The target was the response regulator receiver domain-containing protein from Tranquillimonas rosea.

Target sequence: MTDLIQKTVLIVEDDVLISLDLTQIAEGAGCRVMGPYTSAAKAYEALNGSSPDMALVDFDLGDHTSADLLGTLLDRAVPVTILSGHPREELPAPLRGLDIMQKPVVQRDLERRLADDEAE

Starting binder sequence: SKEELENLEDLIDDKVEEVPDEERSILLDRIIKEMKKIAKKIGDPKEAEKEFEELAKEGRKLKSNKELRKFFKRVLKDLKKRLEKKMSQ

A model of the two together, with the target as the first chain:
């Protein structure tokens, strides 16, 4: 039995507590979670088998494949939200145009993003 | 749920020992919640609820993240066996 019309959210976050919090918020909002993955490399590999409806990707991943992951998600037109401990202005210029959620993640703000991407 | 177990195992293997001591109780609660969710999909939800309440009590007695990681690995191994039996039926 499949959960038809359930949004799948990719979560890439190397902090175990943050990744579990994000997972539980997304599942509480009715989403299925792809992941969570603690590295961009594992998330990138998972994209070979399926595509999510949106992605939450930590900026501070310690994995050199983050550019490949972001590039693939953007090529597939997957909405991406970057999770950052820094304000937008401190991010590299190519990332400043993306949707950015500053840590600590507020549950209501995440829930709103999960709902808004269905409108696209 | 095979992917859910694999992803949770990766979190446990790679990150559990790095959690600060003051956050161990929160870590236990979060991982127990995810394991219980998987167990409810594999077997009887009421029995899973009781089982994981007792496992949480056992985990709270542990005094280090190293002990906690080993504890989680044992619980995961049992869940993997249950999943394999269910898939072979």

All the structures and binding outcomes here came from computer prediction, and none was measured.

We began with R30S, in the binder's second helix. Once it was made, the binder was predicted to grip the target about as tightly as before. Arginine had rested against the target's L20, formed a salt bridge with D21 and shared a backbone hydrogen bond with Q24. Serine lost only the salt bridge, which suggested that this charge pair added little on balance. The starting design remained the best design so far.

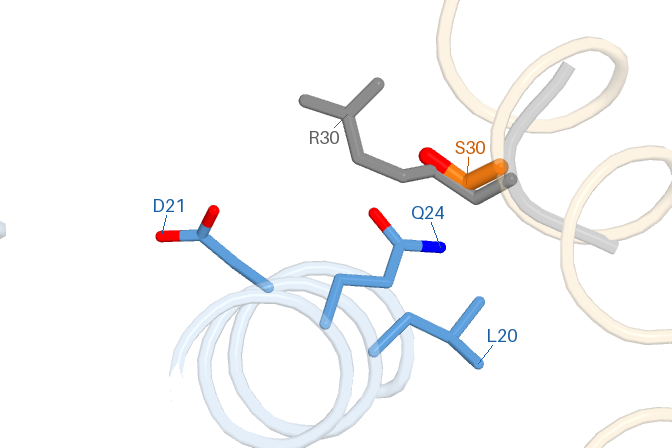
R30S is shown with the target's L20, D21 and Q24, with the old side chain in gray, the new one in orange and target residues in blue. Throughout, dashed lines are the polar contacts of just the one model drawn; only those that persist from model to model count as bonds in the text.

When E23R was introduced, in the same helix, the predicted verdict for binding was no change. Glutamate and arginine both lay against the target's L17. Leucine is nonpolar, so the contact probably relied on the carbon stem that both side chains offer, whatever the charge at the tip. We stayed with E23.

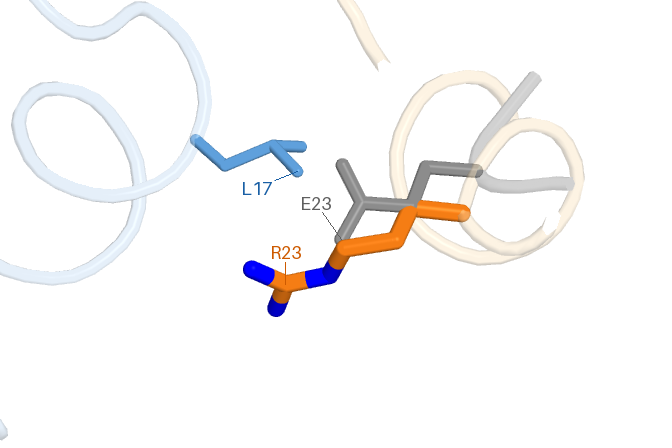
E23R is shown beside the target's L17.

The predicted outcome of L11D, in the binder's first helix, was a loss of binding. Leucine had nestled against the target's V16, L20 and T38, and with aspartate the model could not place the binder reliably. A charge is costly to bury against such a largely greasy surface, which was the likely trouble. L11 stayed.

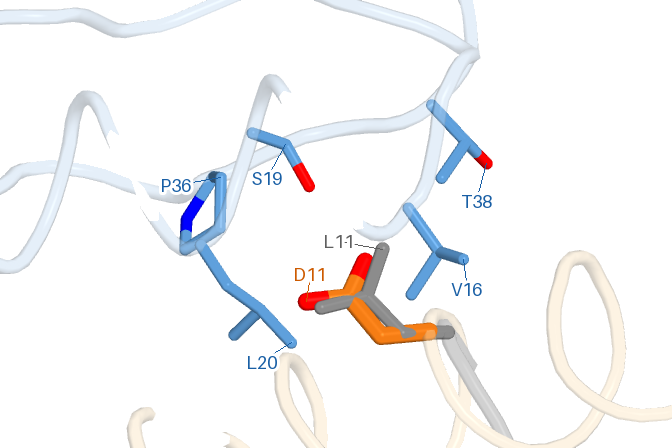
L11D, laid onto the earlier design's pose, is shown with the target's V16, S19, L20, P36 and T38.

Here was the takeaway for R30K: predicted binding improved. Lysine preserved arginine's links to the target's L20, D21 and Q24, while also fitting closely against L17 and D21. With the charge unchanged, the gain plausibly came from a slimmer side chain settling better onto the target's helix. This became the best design so far.

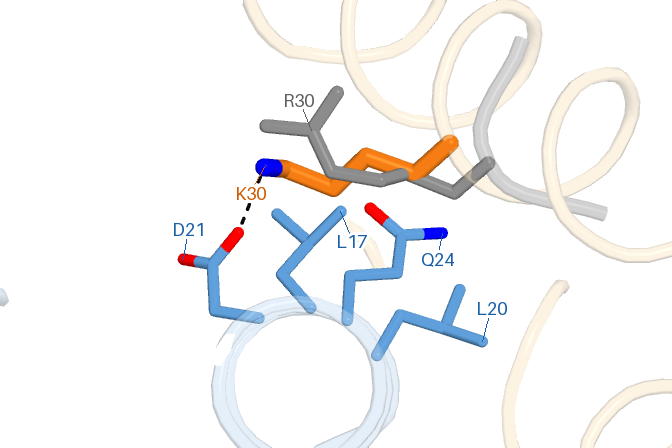
R30K is shown with the target's L17, L20, D21 and Q24.

Once L11I was made, the binder was expected to hold the target more tightly than the best design so far. Of leucine's neighbors on the target, V16, L20 and T38, isoleucine retained only V16, and the binder's K15 also lost touch with the target's D14. Those contacts did not explain the gain, although the position did remain hydrophobic. I11 was carried forward.

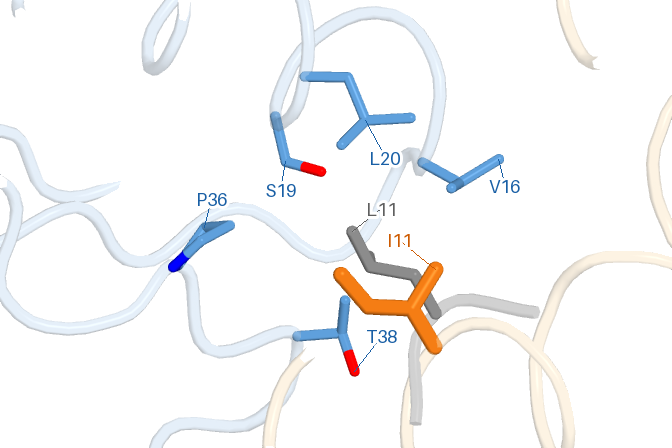
L11I is shown with the target's V16, S19, L20, P36 and T38.

When N7L and L27I were introduced together, the computed verdict was severe impairment. In the first helix, N7 had sat against the target's G35 and hydrogen-bonded to its backbone. In the second, L27 had covered the target's V16 and L17. The new design had no dependable placement. Leucine cannot make that side-chain hydrogen bond, and isoleucine branches closer to the backbone than leucine, but we could not tell which mutation mattered. Both were dropped.

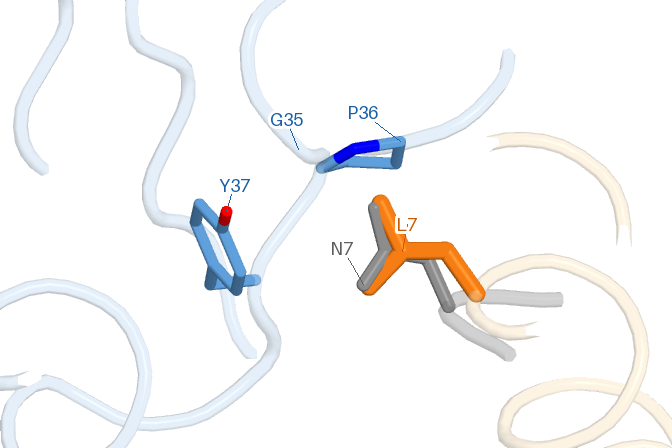
N7L is shown beside the target's G35, P36 and Y37.

The modelled outcome of L27T with K30V was a large loss of binding. L27 had met the target's V16 and L17, while K30 had reached L17, L20, D21 and Q24, and without them the binding arrangement became uncertain. Threonine and valine are short, branched and less suited to helices, so the pair may have both uncovered the target's leucines and unsettled the binder's second helix. The blame could not be divided, and neither was kept.

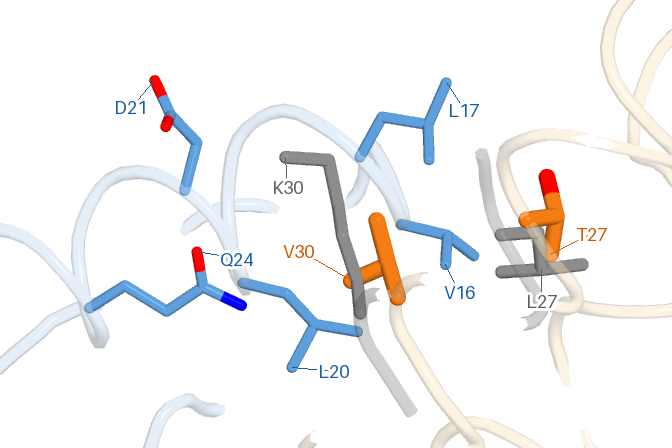
K30V and L27T are shown with the target's V16, L17, L20, D21 and Q24.

For K30N, the takeaway was that predicted binding deteriorated. Asparagine still touched the target's L20 and hydrogen-bonded to Q24, but it gave up the L17 contact and the D21 salt bridge. Since serine had matched arginine without that bridge, the missing charge was probably not the whole story, and lysine's reach to L17 may have mattered too. K30 stayed.

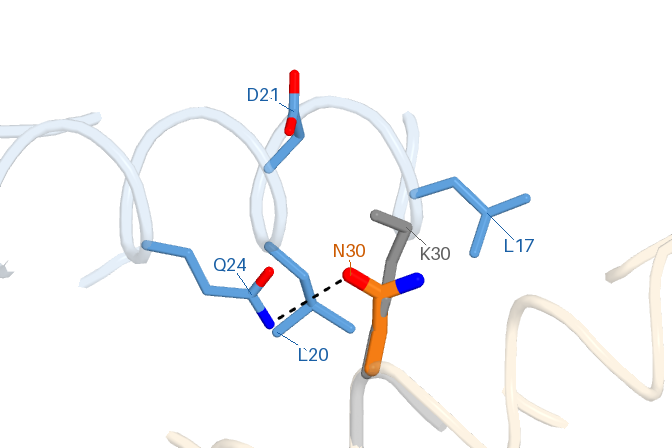
K30N is shown with the target's L17, L20, D21 and Q24.

Once N7P was made, the binder was predicted to grip more tightly than the best design so far. Proline surrendered the hydrogen bond to the target's G35, but lay along G35, P36 and Y37 together. Its ring seemed to suit this loop, and proline is often tolerated near the start of a helix, where this one sat. A close approach of like charges, between the binder's E4 and the target's E27, also disappeared. We carried P7 forward.

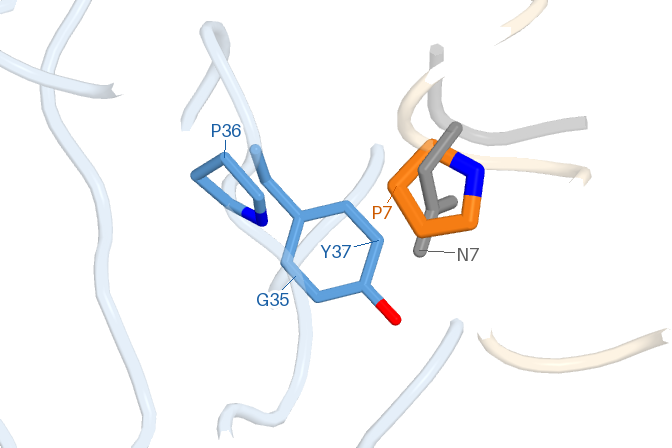
N7P is shown against the target's G35, P36 and Y37.

When K30R was introduced, the predicted verdict was impairment. Arginine maintained the contacts with the target's L20, D21 and Q24, including the salt bridge, but no longer touched L17. This mirrored the earlier swap and again suggested that fit, beyond charge, set lysine apart. We retained lysine.

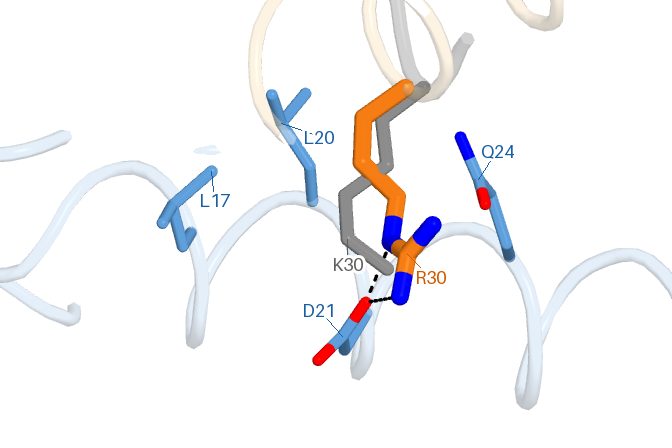
K30R is shown with the target's L17, L20, D21 and Q24.

The computed outcome of E3D with K30R was a loss of binding. E3, in the binder's opening loop, had only grazed the target's R32, and the shorter aspartate found no lasting partner. Arginine again missed the target's L17. Because K30R had lowered predicted binding by itself, it could account for this result, leaving the effect of E3D unclear. Neither was adopted.

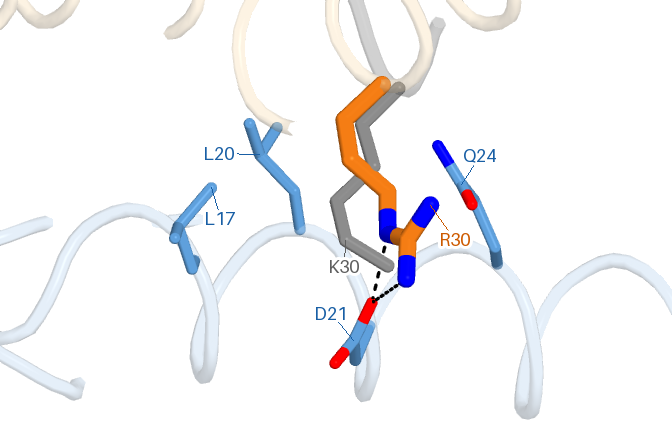
K30R is shown as modelled in this design, with the target's L17, L20, D21 and Q24.

The takeaway for E34D, in the second helix, was that predicted binding deteriorated sharply. Glutamate had hydrogen-bonded to the target's Q24, despite sitting near the like-charged E27. With aspartate, the model found no convincing way to seat the binder. Being one carbon shorter, it may have lost the reach to Q24 while keeping the unfavorable charge. E34 remained.

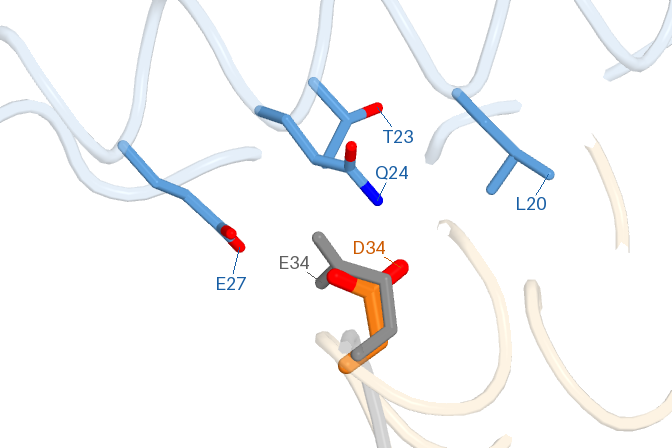
E34D, laid onto the earlier design's pose, is shown with the target's L20, T23, Q24 and E27.

Once V19I and K37M were made, the binder was expected to grip more firmly than the best design so far. In the loop between the binder's helices, valine had only brushed the target's V16 and L17, whereas the larger isoleucine made real contact with L17. In the second helix, methionine stayed against the target's E27 without lysine's salt bridge. That bridge thus appeared dispensable here, though neither mutation could claim the gain alone. Both were carried forward.

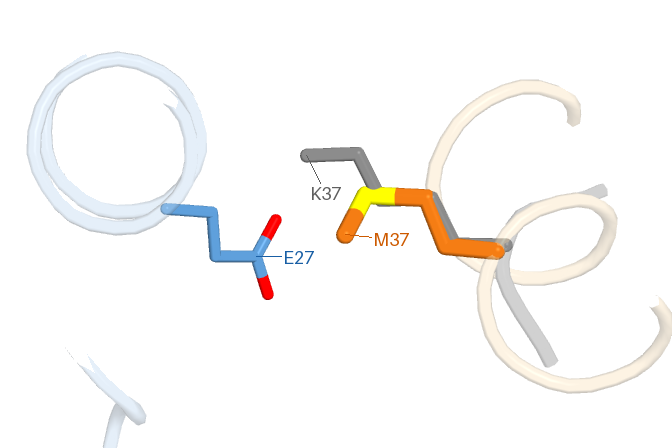
K37M is shown beside the target's E27.

When P7Q was introduced, the modelled verdict was severe impairment. Glutamine still met the target's G35 and Y37, but lost P36. Elsewhere, the binder's I11 came off the target's V16, and its E4 again approached the target's E27. A new salt bridge from the binder's D14 to the target's K42 did not make up the difference. These scattered changes suggested that proline had helped position the whole first helix, and we kept it.

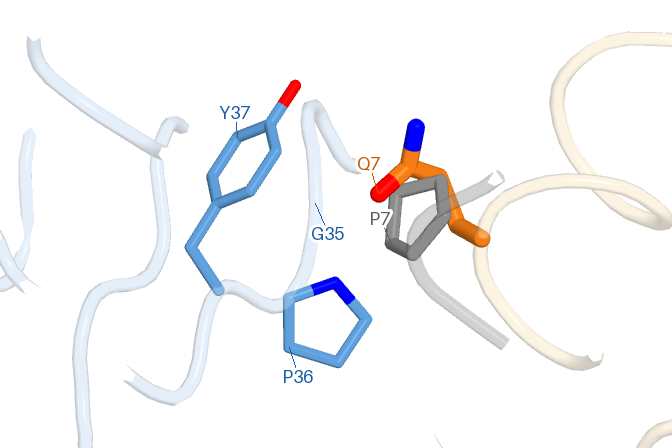
P7Q is shown with the target's G35, P36 and Y37.

The predicted outcome of E22K, in the second helix, was no real change in binding. Neither glutamate nor lysine made a persistent contact with the target, which was presumably why reversing the charge mattered so little. E22 was left in place.

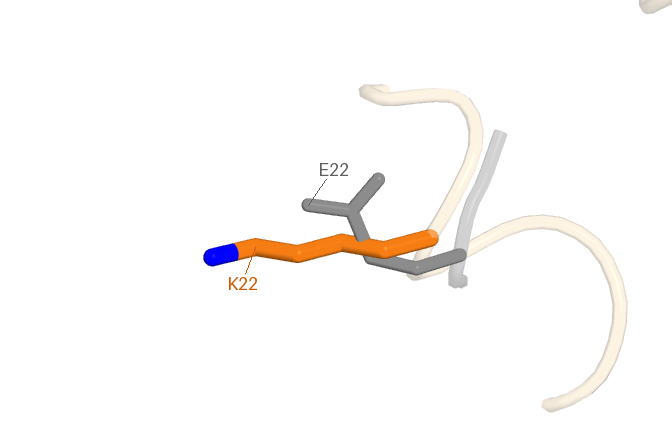
E22K is shown with no target residue close enough to be drawn.

For E4N, I31M and E34Q together, the takeaway was that predicted binding improved. In the opening loop, asparagine gave up the salt bridge that E4 had by then formed with the target's R32 and merely skimmed Y37, while the binder's K2 gained a backbone hydrogen bond with R32. In the second helix, methionine settled onto the target's L20, which isoleucine had hardly reached, and K30 drew closer to the target's D21.

Glutamine at the binder's position 34 kept glutamate's length without its charge. It preserved the hydrogen bond to the target's Q24, touched L20, and hydrogen-bonded to E27 where like charges had faced each other. That made good chemical sense, but the credit belonged to the mutations as a group, and all were kept.

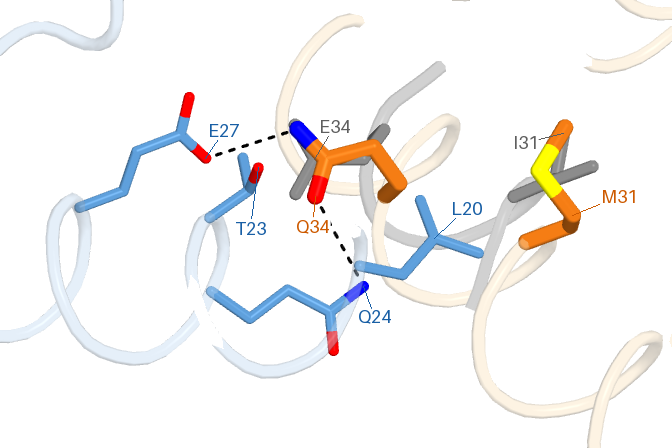
E34Q and I31M are shown with the target's L20, T23, Q24 and E27.

That design was the best overall, with a confidently modelled interface and far better predicted binding than the start. It carried E4N, N7P, L11I, V19I, R30K, I31M, E34Q and K37M.

Final binder sequence: SKENLEPLEDIIDDKVEEIPDEERSILLDKMIKQMKMIAKKIGDPKEAEKEFEELAKEGRKLKSNKELRKFFKRVLKDLKKRLEKKMSQ

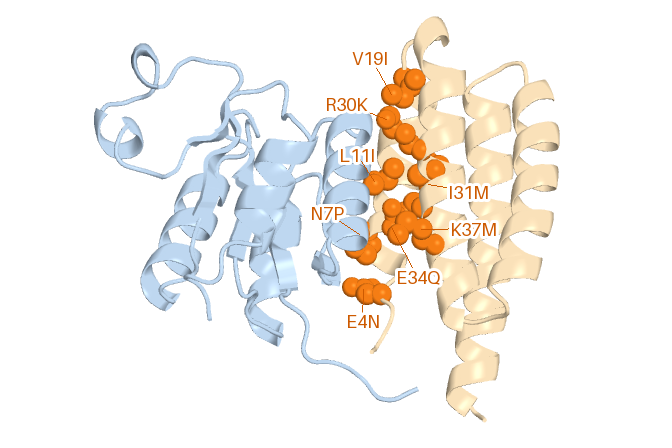
The final complex is shown with the target in pale blue, the binder in pale orange and the side chains that differ from the start as orange spheres.

So what did this target want? The predictions favored nonpolar cover for its V16, L17 and L20, supplied by the binder's I11, I26, L27 and M31. They favored proline at binder position 7, against the target's G35 to Y37 loop, and lysine at 30, spanning the target's L17, L20, D21 and Q24. Near the target's Q24 and E27, the best design used uncharged glutamine at 34 and methionine at 37, though each arrived with other mutations. The binder's D10 also kept its salt bridge to the target's K42, untested by any mutation.

The predictions argued against aspartate at binder positions 11 and 34, glutamine at 7, and arginine or asparagine in place of K30, as well as the pairs N7L with L27I and L27T with K30V. Charge at binder positions 22 and 23 made little difference. Overall, they favored side chains shaped to fit the target's surface over salt bridges for their own sake.